Client: My target is a flavin reductase family protein from a Desulfurococcaceae archaeon, and I have a 78-residue minibinder design.

Target sequence: MGSVKADWVYLLHPRPAFVVCSSAENVYDCLAASWVTPVSREPPILMVALSPRRATYSLIKSSGKASVNVLDWSMLDVLHYLGTTSLYKNPNKMANPNIKTSISDGYVRIEGALAVLYCSLRTFLNMGDHDAVFLDVVAVDVNRGYKPKAEVASYNYILHVGGSEYTTNVNSVMVL

Starting binder: GGDTEEDRERRKDQLGPDDQYTDEELTEHVEKRAALVKAMAEEAKAQGDPAAKVLQAFLDNLQELIADLQKEIEAANQ

Predicted starting complex, target first:
């Protein structure tokens, strides 16, 4: 049995990466997150591991609302920009013309997303350098024609390897 | 914690630049943002705008983050 070394997390990578957004009125932020998982089917709950240092964490805590946006490989530059730009340092982060958003009922949506999960804050648990943020899924939007289960080979998802490195799925399916 | 040079080296493979700033650098950035949010919350309150409540909650959370960072900075200077 080996010791826990630096980078043990990346033994669980590559991982699907999503864009998580939140707002307090017209102040909003989005970030890239790969530590996202469903936790319960019924009731519908997911967890996002978020650092309290992130603007989106503070926005979720303030508003009780978040969105999880599913992007395909063609939007990698959008995901990477959001994942590497700080709202705290860059007041114009979300004004980037390559980032198309809309806000409705306190939810921020990334335009062009394959799907959007609209979430209400359920609870969070302090863990270590990231907290476990539990979110109830209260509504979804699915882009017209997006059929993940039936046509999974037609889509290329964003998988985070680490740092600035990403990969995607092959476009073949094995049925067992 | 988590602000040693070794910890920052570990975090370089993470997304999220806020985790890569020193506590001092992040404090400075958050303070500037908090000042803007404070002005927005005060304007909303003066106008009777219901947005004042959520903006104040966001400001309170930013101030809590600043206080936590200051505790980490002080602990690191022990």
């Amino acid at each position: 049995m080996g010791s826990v070394k630096a980078d043990w997390v990346y033994l669980l990578h590559p991982r699907p990466a999503f864009v998580v957004c939140s707002s307090a009125e017209n102040v909003y932020d989005c970030l890239a997150a790969s530590w996202v998982t469903p936790v319960s089917r019924e009731p519908p709950i997911l967890m996002v591991a978020l650092s309290p240092r992130r603007a989106t964490y503070s926005l979720i805590k303030s508003s009780g609302k978040a969105s999880v946006n599913v992007l395909d490989w063609s939007m990698l530059d959008v995901l990477h920009y959001l994942g590497t730009t700080s709202l705290y340092k860059n007041p114009n982060k979300m004004a980037n013309p390559n980032i198309k958003t809309s806000i409705s009922d306190g939810y921020v949506r990334i335009e062009g997303a394959l799907a959007v999960l609209y979430c209400s804050l359920r609870t969070f648990l302090n863990m270590g350098d990231h907290d476990a943020v539990f979110l109830d899924v209260v509504a979804v939007d699915v882009n017209r024609g997006y059929k993940p289960k039936a046509e999974v080979a037609s889509y290329n998802y964003i998988l985070h390897v680490g740092g600035s490195e990403y990969t995607t799925n092959v476009n073949s399916v094995m049925v067992l | 914690g988590g602000d040693t040079e070794e910890d920052r080296e570990r975090r370089k493979d993470q997304l999220g630049p806020d985790d890569q700033y020193t506590d001092e650098e992040l404090t400075e950035h958050v303070e500037k943002r908090a000042a803007l949010v404070k002005a927005m919350a005060e304007e909303a309150k003066a106008q009777g705008d219901p947005a004042a409540k959520v903006l104040q909650a966001f400001l309170d959370n930013l101030q809590e983050l600043i206080a936590d960072l200051q505790k980490e900075i002080e602990a690191a200077n022990q």

How does it sit?

Consultant: The structures are computed, and every outcome reflects how a predicted interface rates, with nothing measured. A binder loop, including Leu15 and Asp19, runs past the target's Ala32, His160 and Arg54. The binder's second and third helices gather around target Arg53 and Tyr88, and the third continues along target Ser58 to Ser63, toward Ala24.

Client: What does D13L/V54F do to the binder?

Consultant: Loop residue Asp13 touches target Tyr10 and Gly163, close to the like charge of target Asp7. Val54, in the third helix, rests on target Ala24 and Ser63. The variant ranks lower than the start, our baseline. Leu13 keeps only the backbone hydrogen bond to Gly163, and Phe54 only the Ala24 contact. Binder Phe58 also loses contacts, so the new ring may disturb its neighbor.

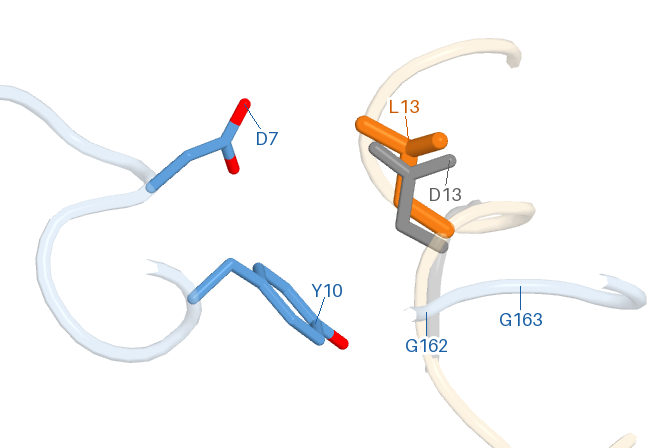
D13L near target Asp7, Tyr10 and Gly163, with the old side chain gray, the new one orange and target residues blue. These views use one predicted model apiece and draw its polar contacts as dashes; only those that persist from model to model count as bonds in the text.

Client: And F58L/L62F?

Consultant: Both are in the third helix. Phe58 lies against target Ala24, Val27, Ser58 and Leu59, and Leu62 against target Tyr88. The ranking is about level, so the baseline stays. Leu58 keeps those partners, while Phe62 holds Tyr88 and adds target Ser58. Apparently these two hydrophobic side chains can trade places.

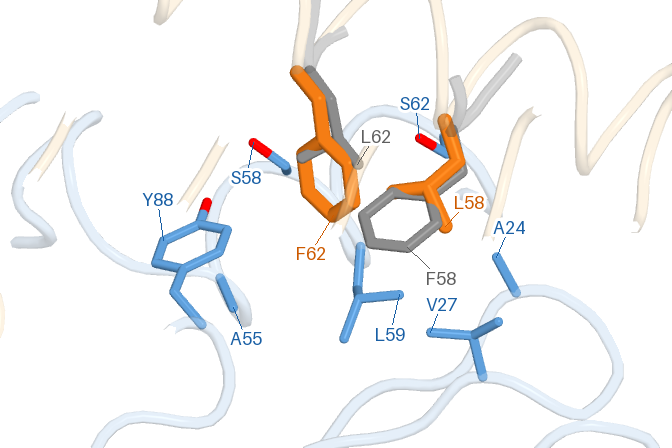
F58L/L62F with target Ala24, Val27, Ser58, Leu59 and Tyr88.

Client: What about E64L/L65Q, further along that helix?

Consultant: Glu64 forms a salt bridge with target Lys61, and Leu65 leans on target Arg53 and Tyr88. This variant ranks far lower. No reliable binding arrangement emerges, so I can only infer that losing a charge pair, a nonpolar contact or both is costly.

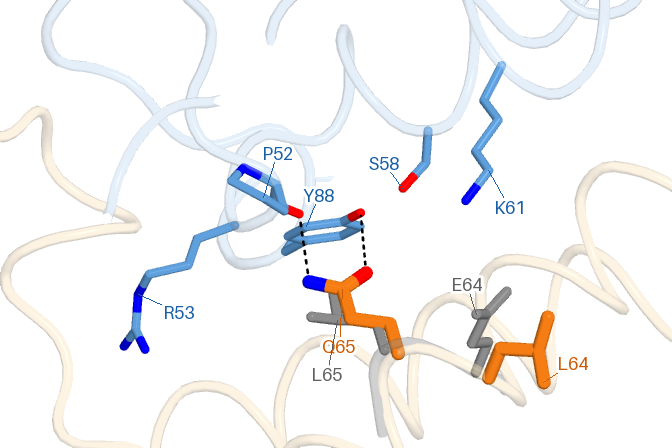
E64L/L65Q beside target Arg53, Lys61 and Tyr88.

Client: How does V54W/L62S fare?

Consultant: It replaces the valine on target Ala24 and Ser63 and the leucine on target Tyr88. It falls far below the baseline, and the binder's placement becomes uncertain. Tryptophan may be too bulky, or serine too small and polar to cover the tyrosine ring.

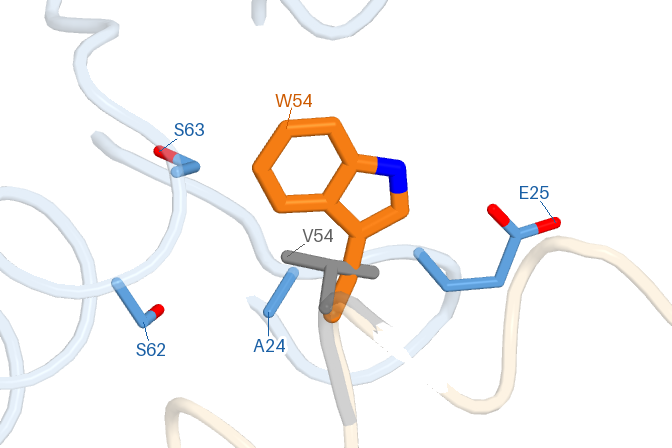
V54W near target Ala24, Glu25 and Ser63.

Client: Suppose we make H29K/A57M.

Consultant: His29, in the second helix, touches target Tyr88 and Lys89, while Ala57, in the third, sits against target Ser62. The pair ranks much lower, with no trustworthy pose. The new lysine could repel Lys89, and methionine could overfill the space alanine occupies.

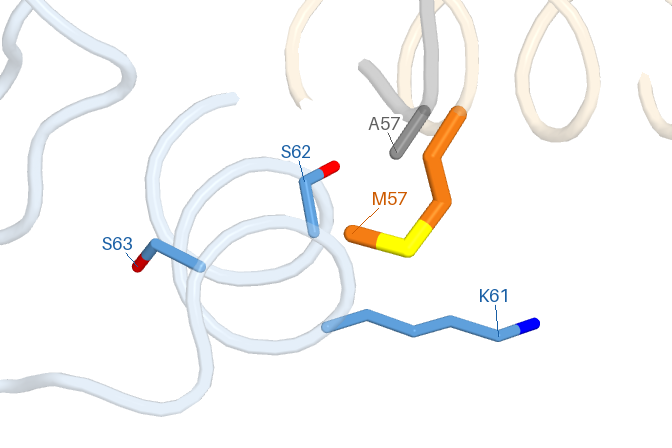
A57M near target Lys61, Ser62 and Ser63, with the variant laid onto the earlier design's pose.

Client: And F58W/L65K?

Consultant: Phe58 covers the target patch around Val27 and Leu59, and Leu65 meets target Arg53 and Tyr88. Again the ranking is far lower, and the docking is unresolved. Tryptophan might exceed a space that accepts phenylalanine or leucine, and lysine would bring positive charge next to Arg53.

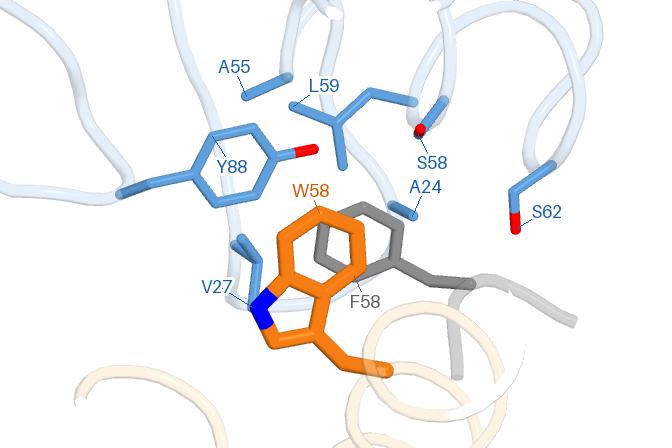
F58W among target Ala24, Val27, Ser58 and Leu59.

Client: What happens with L26V/L55V?

Consultant: Leu26, in the second helix, contacts target Arg53, while Leu55, in the third, only grazes target Ala24 and Val27. The variant ranks lower. Val26 still reaches Arg53 and Val55 meets target Glu25, but the loop's contacts change, with binder Asp18 losing target Tyr88 and a hydrogen bond to Arg53. Valine is shorter and less suited to helices, which may alter how the binder seats.

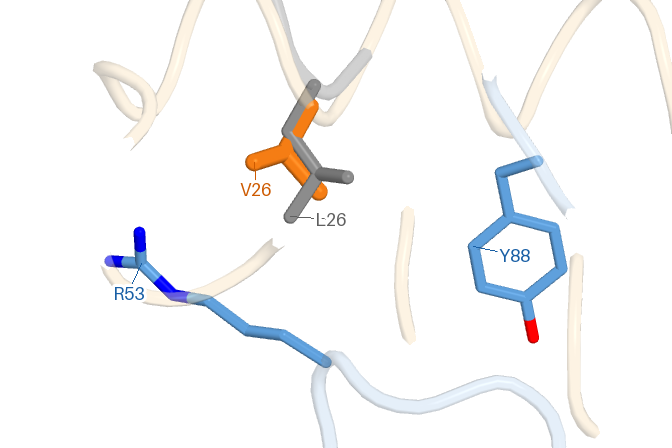
L26V beside target Arg53 and Tyr88.

Client: What about D19K/L62T?

Consultant: Loop residue Asp19 makes salt bridges with target Arg53 and Arg54 and a hydrogen bond to target Ser51. Leu62 rests on target Tyr88. This one ranks far lower and finds no dependable placement. Reversing the charge beside two arginines is a plausible cause, although threonine also removes hydrophobic bulk at 62.

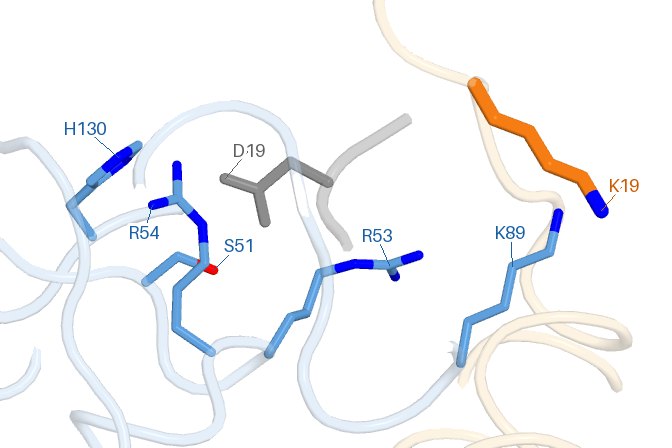
D19K near target Ser51, Arg53 and Arg54, with the variant superposed on the earlier design's pose.

Client: And L26G/H29N in the second helix?

Consultant: Leu26 touches target Arg53, and His29 touches target Tyr88 and Lys89. The result is a far lower ranking, without a credible pose. Glycine removes a side chain and tends to loosen helices, while asparagine offers little nonpolar surface, so either could undermine the packing here.

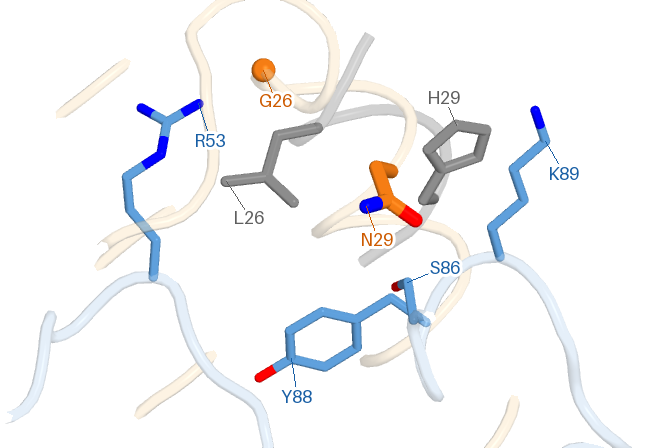
L26G/H29N near target Arg53, Tyr88 and Lys89, with the variant laid onto the earlier design's pose.

Client: How does L15F/V54Q fare?

Consultant: Leu15, in the loop, nestles against target Ala32 and His160, and Val54 against target Ala24 and Ser63. The variant ranks higher and becomes the baseline. Phe15 keeps leucine's partners and adds target Ala17, Ala33, Leu79, Gly83 and Tyr166, suggesting that the ring fills a pocket more completely. Gln54 retains valine's contacts and hydrogen bonds to the backbone of target Glu25. Both could contribute.

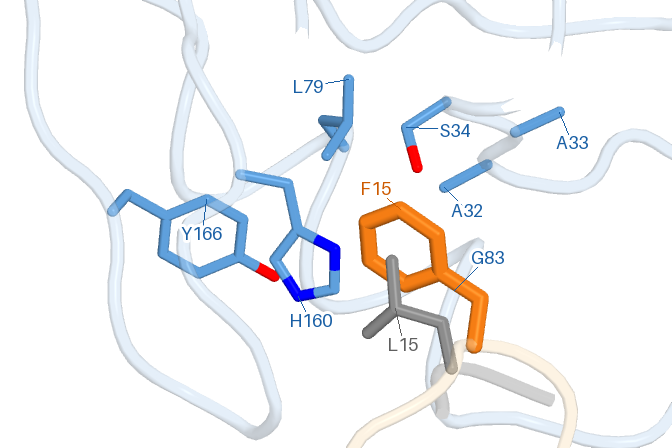
L15F among target Ala32, Ala33, Leu79, Gly83, His160 and Tyr166.

Client: From there, what does Q54Y/L65I do?

Consultant: It changes that glutamine, which spans target Ala24, Glu25 and Ser63, and the leucine on target Arg53 and Tyr88. It ranks far lower. Tyr54 touches only Glu25, without the hydrogen bond, and Ile65 loses Arg53 and merely brushes Tyr88. Every aromatic at 54 so far comes with a drop, hinting at poor fit, and isoleucine's earlier branching may also limit its reach.

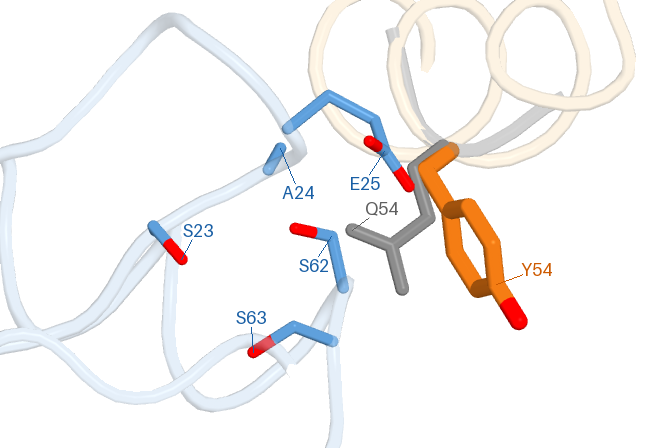
Q54Y beside target Ala24, Glu25 and Ser63.

Client: And P17A/Q54I?

Consultant: Pro17, in the loop, lies along target Thr84, Thr85 and Ser86, while Gln54 bonds to the backbone of target Glu25. This pair ranks below the baseline. Ala17 loses Thr85. Ile54 keeps target Ala24 and Ser63, but its side chain cannot hydrogen bond, which may explain the decline.

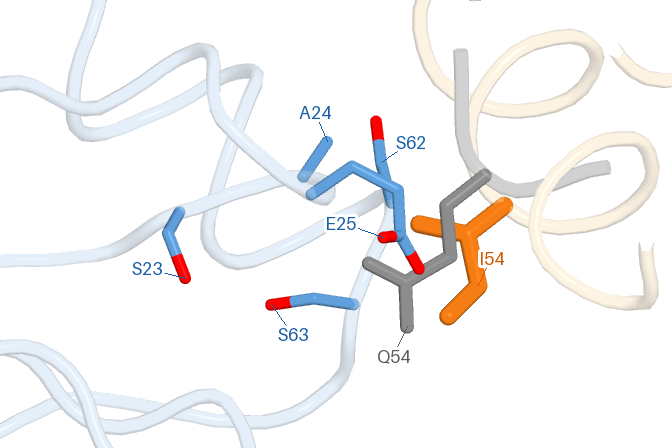
Q54I near target Ala24, Glu25 and Ser63.

Client: What about H29M/R33L?

Consultant: On the second helix, His29 meets target Tyr88 and Lys89, and Arg33 meets target Leu87 and Tyr88. The ranking is higher, so both mutations carry forward. Met29 and Leu33 keep the same partners, and binder Leu26 now touches Tyr88 too. Nonpolar side chains probably suit this leucine and tyrosine surface, and Leu33 removes a positive charge from the neighborhood of Lys89. That would fit the drops with lysine and asparagine at 29.

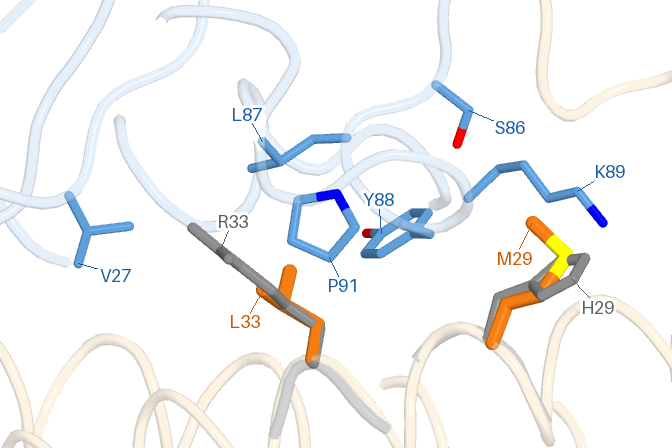
H29M/R33L against target Leu87, Tyr88 and Lys89.

Client: How does Q14E/P17A fare in the loop?

Consultant: In the current baseline, Gln14 has no consistent target partner, and Pro17 runs along target Gly83 to Ser86. This variant ranks higher and takes over as baseline. Glu14 lies against target Trp35 and hydrogen bonds with both Ser34 and Trp35, including their backbones, a good setting for a carboxylate. Ala17 keeps only Thr84. Since P17A also appears in a lower-ranking variant, glutamate is the likelier contributor, though alanine may help the loop adjust.

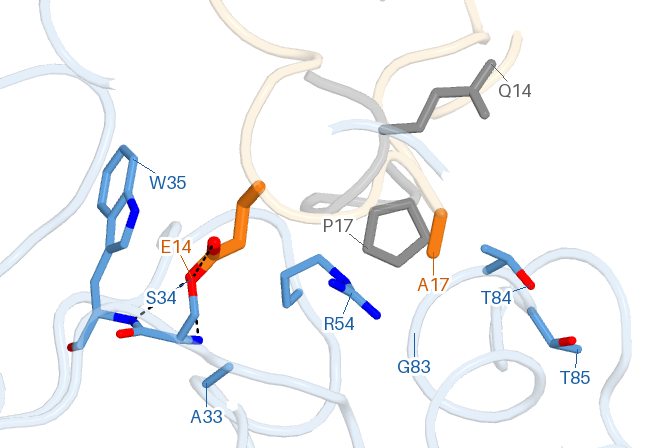
Q14E/P17A near target Ser34, Trp35 and Thr84, with the old binder laid onto the new pose.

Client: And F15P/D23L?

Consultant: Phe15 now touches target Ala32, Ala33, Gly83, His160 and Tyr166. Asp23, in the second helix, forms a salt bridge with target Arg53. The variant ranks lower. Pro15 reaches only His160, Leu23 scarcely meets Arg53, and binder Glu14 loses hydrogen bonds to target Ser34 and Trp35. An emptier pocket and the missing charge pair could both matter.

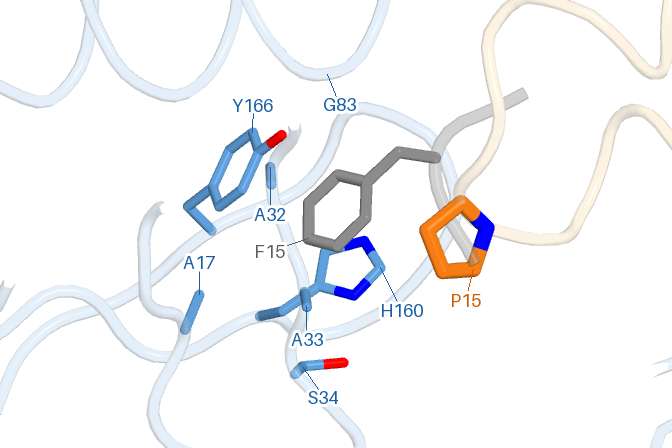
F15P near target Ala32, Ala33, His160 and Tyr166.

Client: What does F15L/Y21P do?

Consultant: Phe15 occupies that same pocket, while loop residue Tyr21 now only skims target Lys89. It ranks lower than the baseline. Leu15 keeps most of the pocket contacts, but Pro21 has no lasting partner. Binder Glu14 again loses hydrogen bonds and sits near the like charge of target Asp129. Phenylalanine may help position its neighbor, or proline may reshape the loop.

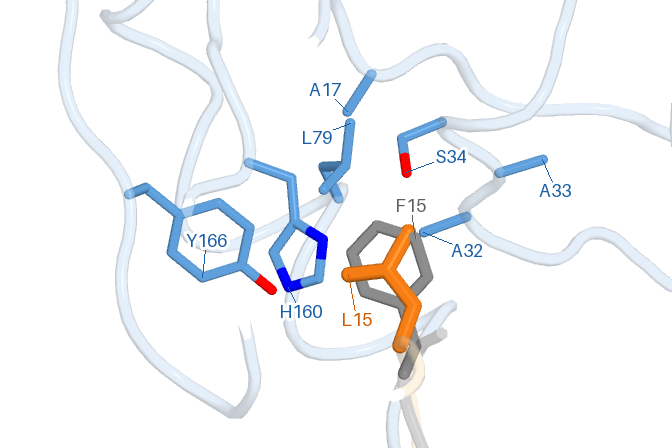
F15L among target Ala32, Ala33, Ser34, His160 and Tyr166.

Client: Which design comes out best overall?

Consultant: The one carrying Q14E/L15F/P17A/H29M/R33L/V54Q. It ranks far higher than the start, and its interface is predicted with confidence.

Final binder: GGDTEEDRERRKDEFGADDQYTDEELTEMVEKLAALVKAMAEEAKAQGDPAAKQLQAFLDNLQELIADLQKEIEAANQ

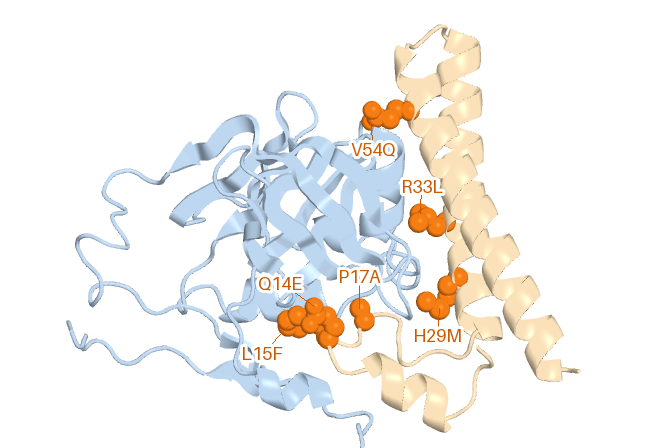
The final complex, with the target pale blue, the binder pale orange and side chains that differ from the start as orange spheres.

Client: So what does this target want from a binder?

Consultant: Mutations come in pairs here, so each preference is an inference. In the binder's loop, the predictions favor glutamate at 14, hydrogen bonding to target Ser34 and Trp35, and phenylalanine at 15, in the pocket by target His160 and Tyr166. Around target Tyr88 and Arg53 they favor nonpolar side chains: leucine at 26, 33 and 65, methionine at 29, and leucine or possibly phenylalanine at 62. Position 58 suits phenylalanine or leucine, and 54 suits glutamine, which reaches the backbone of target Glu25. They also support keeping acidic residues facing the target's Arg53, Arg54 and Lys61, as binder Asp23, Asp18 and Glu64 do.

The predictions disfavor lysine at 19, 29 and 65, near the target's positive charges, along with aromatics at 54, tryptophan at 58, and shorter or polar replacements for the leucines at 26, 62 and 65.